The target is an HTH LysR-type domain-containing protein from Serratia sp. Ag1.

Target sequence: MIKLQQLKIFQMVAELGSIRSASVALHLTQPALTRSLKELEAAFEVDLIIRGTSGVTLTEVGTVFNYFTECCF

Starting binder sequence: DNKLRDKIYEKFSEFMKKIIKMIRELIEQKGKEDEKSRKKRLKRFQKYIDLGVKLAKILGKALKTDDDDELKKLLKEIDELEKEFDEIIKEQ

A model of the two together, with the target as the first chain:
Amino acid sequence: MIKLQQLKIFQMVAELGSIRSASVALHLTQPALTRSLKELEAAFEVDLIIRGTSGVTLTEVGTVFNYFTECCF
Amino acid sequence: DNKLRDKIYEKFSEFMKKIIKMIRELIEQKGKEDEKSRKKRLKRFQKYIDLGVKLAKILGKALKTDDDDELKKLLKEIDELEKEFDEIIKEQ
Repeated sequence: MIKLQQLKIFQMVAELGSIRSASVALHLTQPALTRSLKELEAAFEVDLIIRGTSGVTLTEVGTVFNYFTECCF
Repeated sequence: DNKLRDKIYEKFSEFMKKIIKMIRELIEQKGKEDEKSRKKRLKRFQKYIDLGVKLAKILGKALKTDDDDELKKLLKEIDELEKEFDEIIKEQ
């Protein structure tokens, strides 16, 4: 089952483009955010984010899912 | 601790997984295709997007209310969206 906190973490990471920045905003550790994002991707059986050296971008499915989360919150 | 809201969240979680699966499959079909096939794929893509938006808005409303009558109405709306999803699947 997808958790509400996983949706909130995903939305913040997508908005800020950075797991580091999202961890500061949410007062959670970076490993906790990474684990939450991996669990969300496992539940959907699809990649939602792409981590690079300069931050985070979204996959095509991730872009659609972010649009849904914006409609939810 | 509203049991109706918990049920809405459970239904949202399972139904959103189905919607995302269909969207992923349509994105993966992008490869080589003629114009007729592309138009059909985009039409189906839009239908699943519309369902995902409606479902997300239902969850958003459910998170903002403690009114059991409103929550029951939202549960009925999810049931109607599930029927719409099933009809889209049959058209394929």

All structures and effects described here were computed, and none was measured experimentally.

## Variant 1: M16F

M16F, in the binder's first helix, left predicted affinity essentially unchanged. Methionine had rested against the target's F44, F65 and F68, and phenylalanine reached the same residues. This aromatic patch apparently accepted either a flexible hydrophobic chain or a ring. The starting design remained the parent sequence, the one each new variant was built from and compared with.

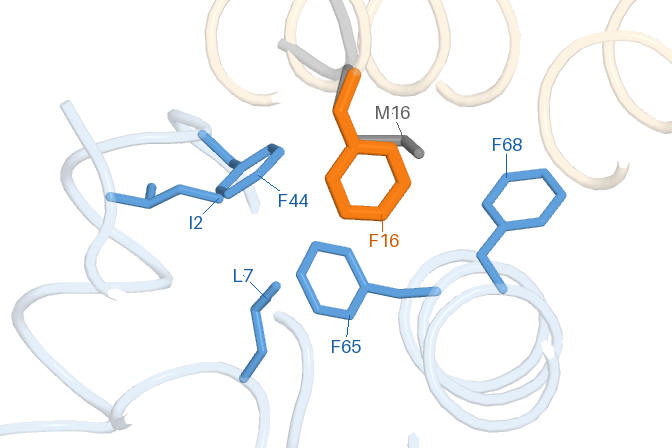
M16F near target I2, L7, F44, F65 and F68, with the old side chain in gray, the new one in orange and target residues in blue. The close-ups each come from a single predicted structure, whose polar contacts are dashed; some don't hold up in repeat predictions, and the text doesn't count them.

## Variant 2: G60M

G60M, in the binder's second helix, was predicted to impair binding severely. The glycine had only grazed target C72, and with methionine there the complex could not be modelled confidently. A residue with few contacts can still matter: glycine has no side chain, and probably left room that methionine filled.

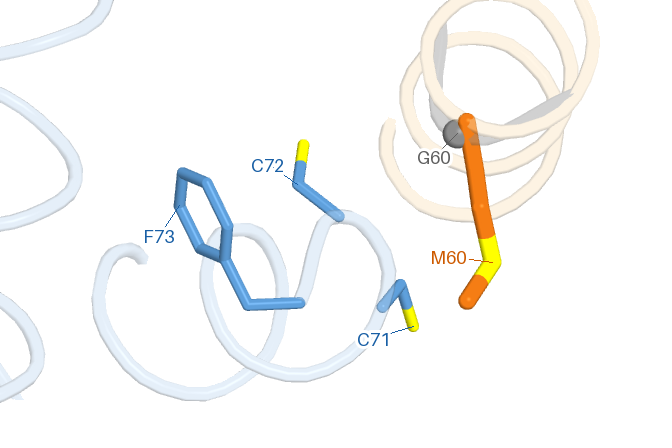
G60M beside target C71, C72 and F73.

## Variant 3: R24K

The predicted effect of R24K, in the first helix, was neutral. Like arginine, lysine hydrogen-bonded to the backbone of target E45 and lay against V46 and V61. Both residues offer a hydrocarbon stem ending in a hydrogen-bond donor, which may explain the tolerance. The parent sequence kept arginine.

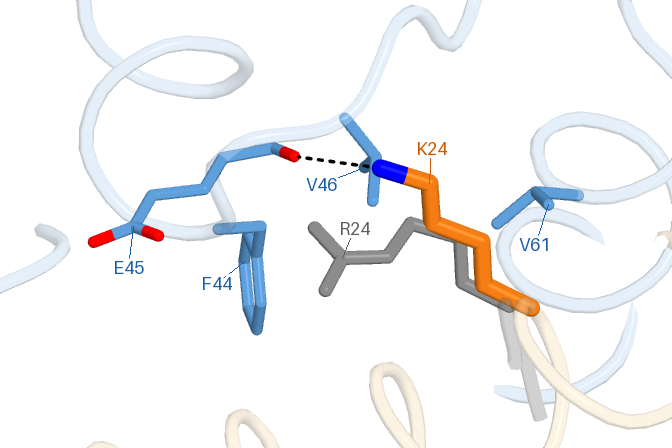
R24K with target F44, E45, V46 and V61.

## Variant 4: L59S

L59S, in the second helix, produced a large predicted loss. Leucine had packed against target C72, whereas serine made no consistent contact, and nearby binder A56 also lost touch with that cysteine. A short, polar side chain was probably a poor cover for this nonpolar spot.

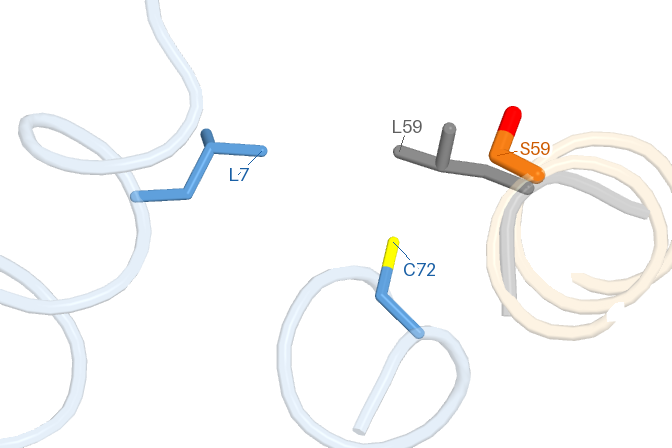
L59S near target L7 and C72.

## Variant 5: I20Y

With I20Y, in the first helix, the modelled interface deteriorated sharply. Isoleucine had nestled among target F44, F65 and F68, but the tyrosine variant yielded no reliable binding arrangement. Although this patch had accepted a ring at binder position 16, tyrosine at 20 was probably too bulky, and its hydroxyl may have lacked a partner.

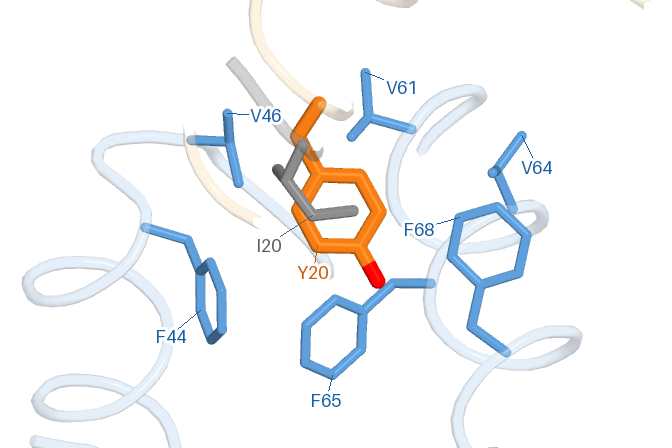
I20Y among target F44, V46, V61, V64, F65 and F68.

## Variant 6: G52A

Predicted affinity was much lower with G52A, in the second helix. Glycine had made only glancing contact with target F68, yet adding a single methyl group left the binder's placement uncertain. Alanine usually favors helices more than glycine does, so crowding near the F68 ring was a likelier explanation than a weakened helix.

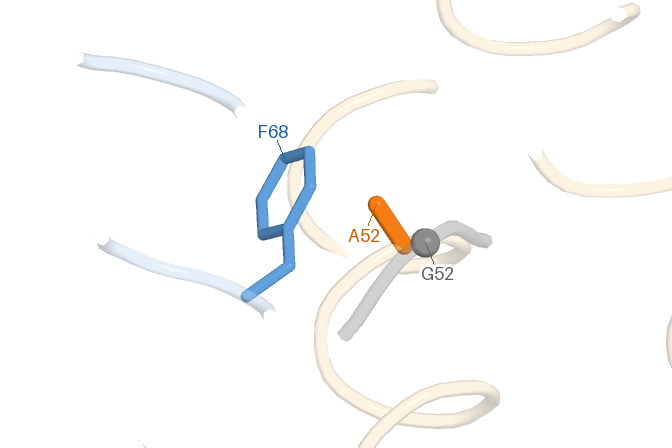
G52A next to target F68.

## Variant 7: S13I

S13I, in the first helix, had a strongly negative predicted effect. Serine had hydrogen-bonded to the backbone of target I2, while isoleucine packed on I2 and F44 instead. Binder Y9 and E10 both lost contact with target M1, suggesting that the larger side chain disturbed the target's N-terminal segment. The new hydrophobic contacts did not compensate.

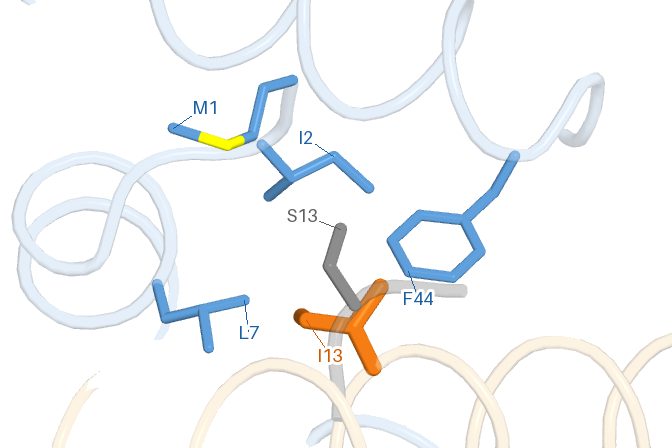
S13I with target M1, I2, L7 and F44.

## Variant 8: F45V

F45V, in the second helix, was predicted to impair binding greatly. Phenylalanine had only brushed target V64, and valine had no stable contact. The wider changes were more telling: binder I23 lost target V64, binder I27 lost V61, and binder K30 lost its salt bridge to E60. The ring may have braced this end of the binder, holding other residues in place.

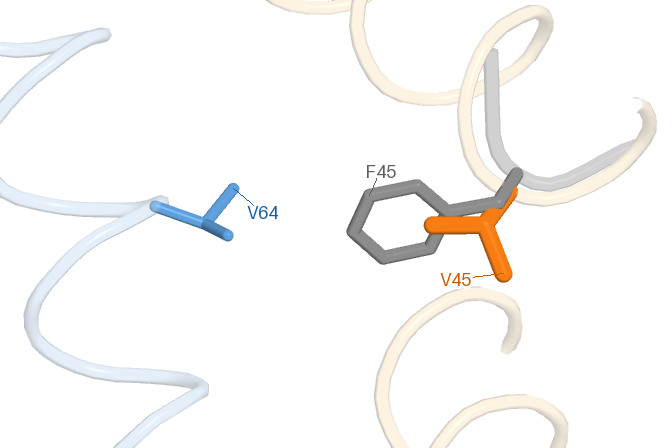
F45V near target V64.

## Variant 9: Y9F and S13L

Together, Y9F and S13L in the first helix lowered predicted affinity. Tyrosine had packed along target residues M1 to L4 and hydrogen-bonded to the backbone of I2, K3 and L4. Phenylalanine, lacking the hydroxyl, lost those bonds and the M1 contact but reached L7. Leucine replaced serine's hydrogen bond to target I2 with packing. Crowding at position 13 would fit the S13I result, but this variant could not separate the two mutations.

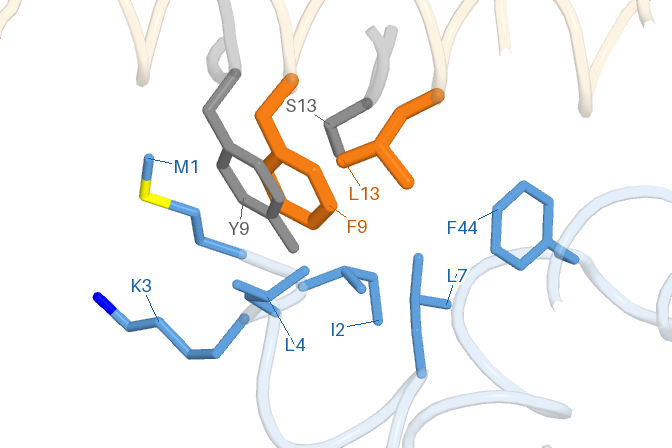
Y9F and S13L with target M1, I2, K3, L4, L7 and F44.

## Variant 10: L63V

The modelled interface deteriorated with L63V, in the second helix. Leucine had spanned target L4 and F73, while valine touched only L4. Being one carbon shorter, valine probably lacked the reach for both. A new salt bridge between binder K17 and target E45 did not make up the difference.

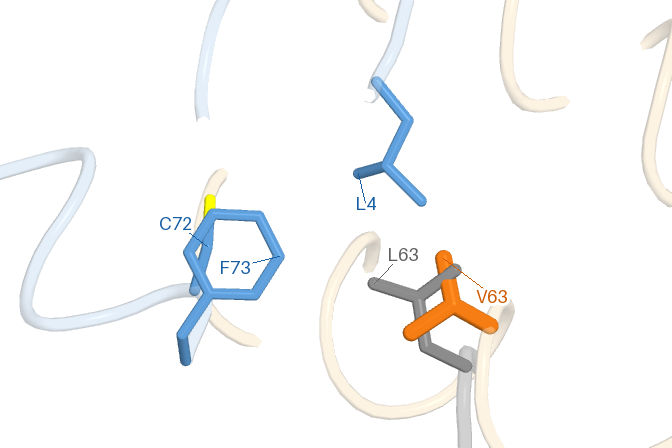
L63V with target L4, C72 and F73.

## Variant 11: I49V

I49V, in the second helix, brought a large predicted gain. Isoleucine had contacted target V64 and F68, whereas valine packed on Y67. Meanwhile, binder F45 settled against target V64, and binder I20 reached V61. Removing one carbon may have let the surfaces fit more closely while keeping the position hydrophobic. This variant became the parent sequence.

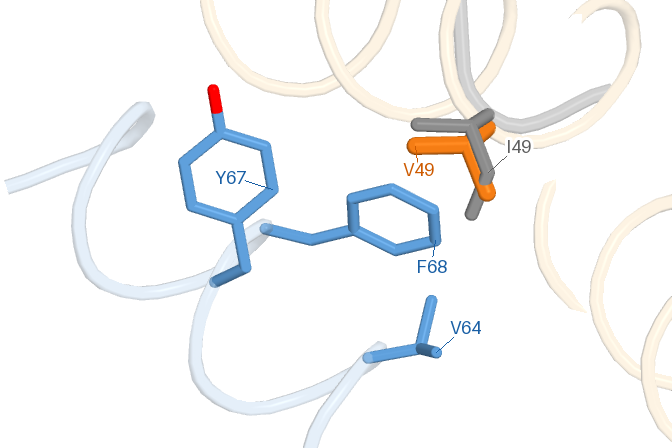
I49V with target V64, Y67 and F68.

## Variant 12: K30I

The predicted effect of K30I, in the loop after the binder's first helix, was strongly negative. Lysine had formed a salt bridge with target E60, and isoleucine found no lasting contact. An uncharged hydrocarbon cannot pair with a carboxylate, so the missing bridge was a plausible cause.

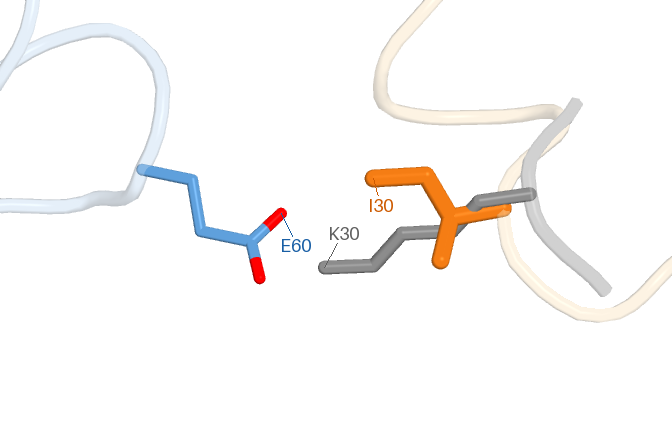
K30I near target E60.

## Variant 13: K30N

K30N, at the same loop position, also gave much lower predicted affinity. Asparagine lost the salt bridge to target E60 and made no steady contact in its place. Read alongside K30I, this suggested that polarity alone was insufficient, and that lysine's charge, reach or both mattered.

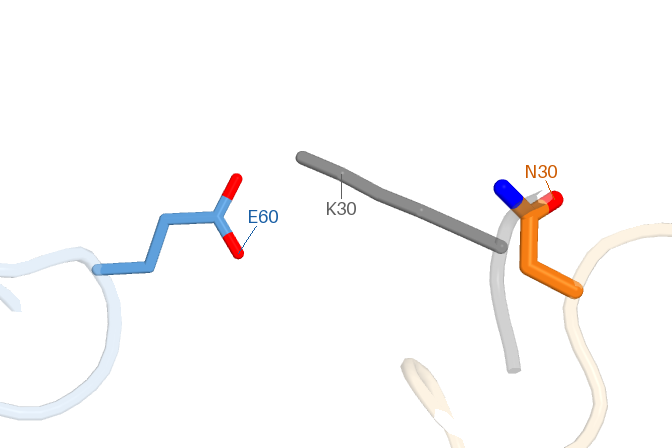
K30N near target E60.

## Variant 14: Y9F and M16L

Y9F and M16L, both in the first helix, were together predicted to improve binding. Phenylalanine still packed on target I2, K3 and L4, but gave up M1 and tyrosine's backbone hydrogen bonds. Leucine retained methionine's contacts with target F44, F65 and F68. Elsewhere, binder I20 traded target V61 for V46, and binder L63 gained contact with F73. Binder S13 now packed on target I2 without hydrogen-bonding to it, so that bond seemed dispensable.

A snugger hydrophobic fit was possible, but neither mutation was tested alone, so neither could take the credit. Both joined I49V in the new parent sequence.

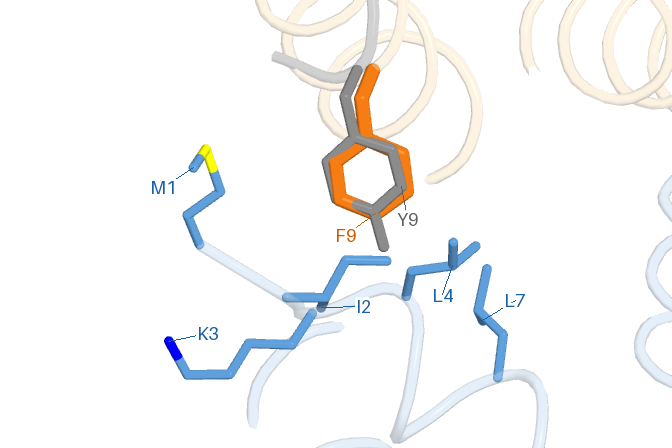
Y9F with target M1, I2, K3, L4 and L7.

## Variant 15: A56L

A56L, in the second helix, led to a large predicted loss. Alanine had sat against target F68 and C71, and with leucine no dependable complex emerged. The binder's helix probably passed too close to the target's to admit the longer side chain.

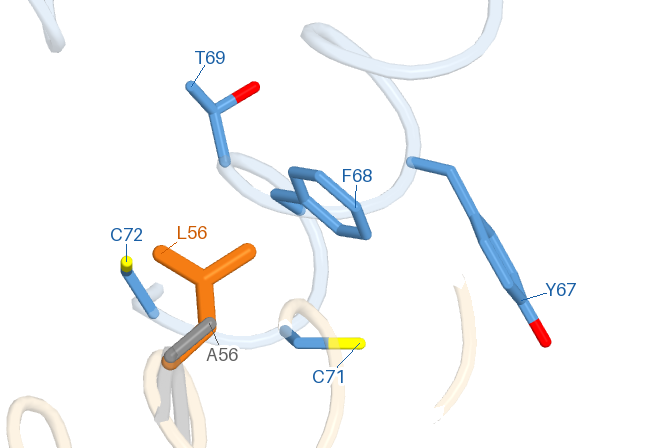
A56L laid onto the earlier design's pose, with target Y67, F68, T69, C71 and C72.

## Variant 16: I27K

I27K, in the first helix, was predicted to impair binding markedly. Isoleucine had packed on target E60 and V61, but the lysine variant could not be placed with confidence. Although a nearby glutamate might seem to invite a positive charge, this position probably needed nonpolar packing against V61 and the stem of E60.

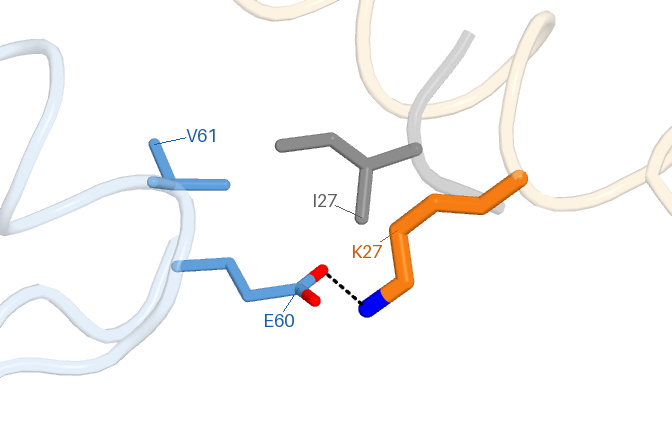
I27K beside target E60 and V61.

## Variant 17: I27S and G52W

The modelled interface deteriorated badly with I27S in the first helix and G52W in the second. No trustworthy arrangement remained in which to examine contacts. Serine removed the bulk that had covered target E60 and V61, while tryptophan put a large ring system near F68, where even alanine had fared poorly. Either mutation might have been enough.

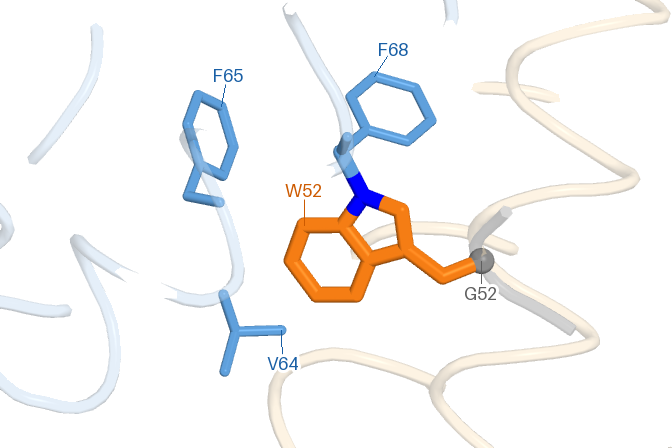
G52W near target V64, F65 and F68.

## Variant 18: F9Y and A56S

F9Y in the first helix and A56S in the second together made no appreciable difference to predicted affinity. Tyrosine regained target M1 and backbone hydrogen bonds to I2 and L4, but lost K3. Serine kept alanine's contacts with target F68 and C71 and added a hydrogen bond to the F68 backbone. Unlike leucine, it seemed small enough to fit. The extra hydrogen bonds brought no net predicted gain, though opposing effects could have cancelled. Neither mutation was kept.

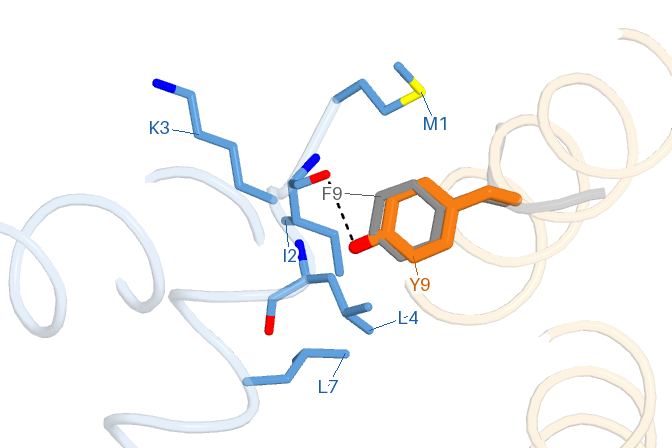
F9Y with target M1, I2, K3, L4 and L7.

## Variant 19: R24K

Retested in the current parent sequence, R24K again had a neutral predicted effect. Lysine preserved the hydrogen bond to the target's E45 backbone and the packing on V46 and V61. The two basic residues still appeared interchangeable, and arginine stayed.

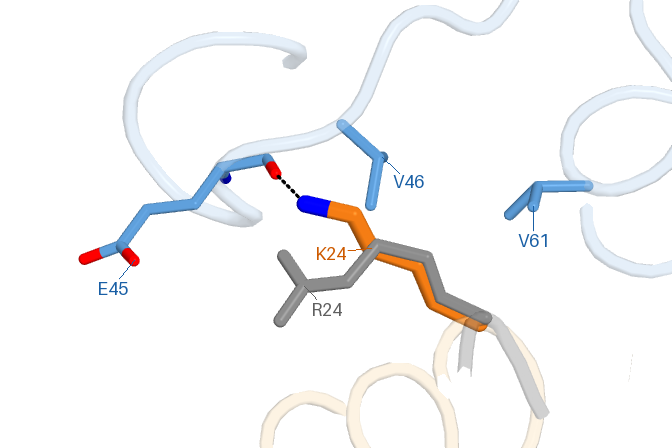
R24K with target E45, V46 and V61.

## What the predictions favor

The best design was variant 14, carrying Y9F, M16L and I49V. Its interface was confidently modelled, and its predicted affinity was much higher than that of the starting design.

Final binder sequence: DNKLRDKIFEKFSEFLKKIIKMIRELIEQKGKEDEKSRKKRLKRFQKYVDLGVKLAKILGKALKTDDDDELKKLLKEIDELEKEFDEIIKEQ

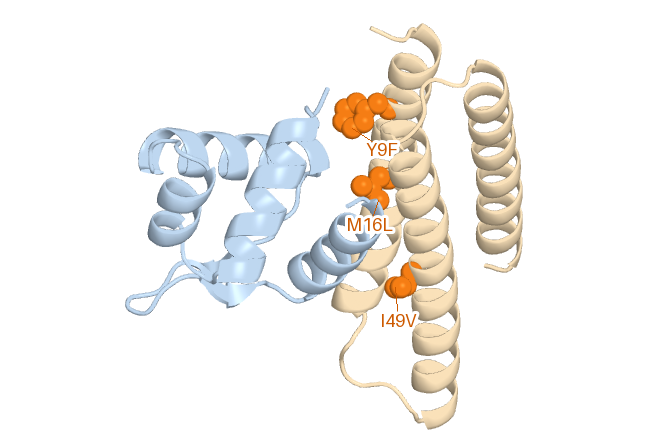
The whole final complex, with the target in pale blue, the binder in pale orange and side chains that differ from the start as orange spheres.

The predictions favored a closely fitted hydrophobic face against the target's F44, F65 and F68. Binder L16 and I20 carried this contact; position 16 also accepted methionine or phenylalanine, while position 20 did not accept tyrosine. Around this center, they favored isoleucine at binder position 27, valine at 49 against target Y67, and leucines at 59 and 63 to reach target C72, L4 and F73. Binder F45 appeared to provide support despite little direct contact.

Along the target's N-terminus, either phenylalanine or tyrosine served at binder position 9, with the small serine preferred at 13. The favored charged residues were lysine at binder position 30, paired with target E60, and arginine or lysine at 24, bonded to the target's E45 backbone.

Where the second helix passed close to the target, the predictions favored glycine at binder positions 52 and 60 and alanine or serine at 56. The changes to avoid were adding bulk at these tight spots or at 13, shortening the side chains at 45, 59 or 63, putting a charge at 27, and removing the charge at 30.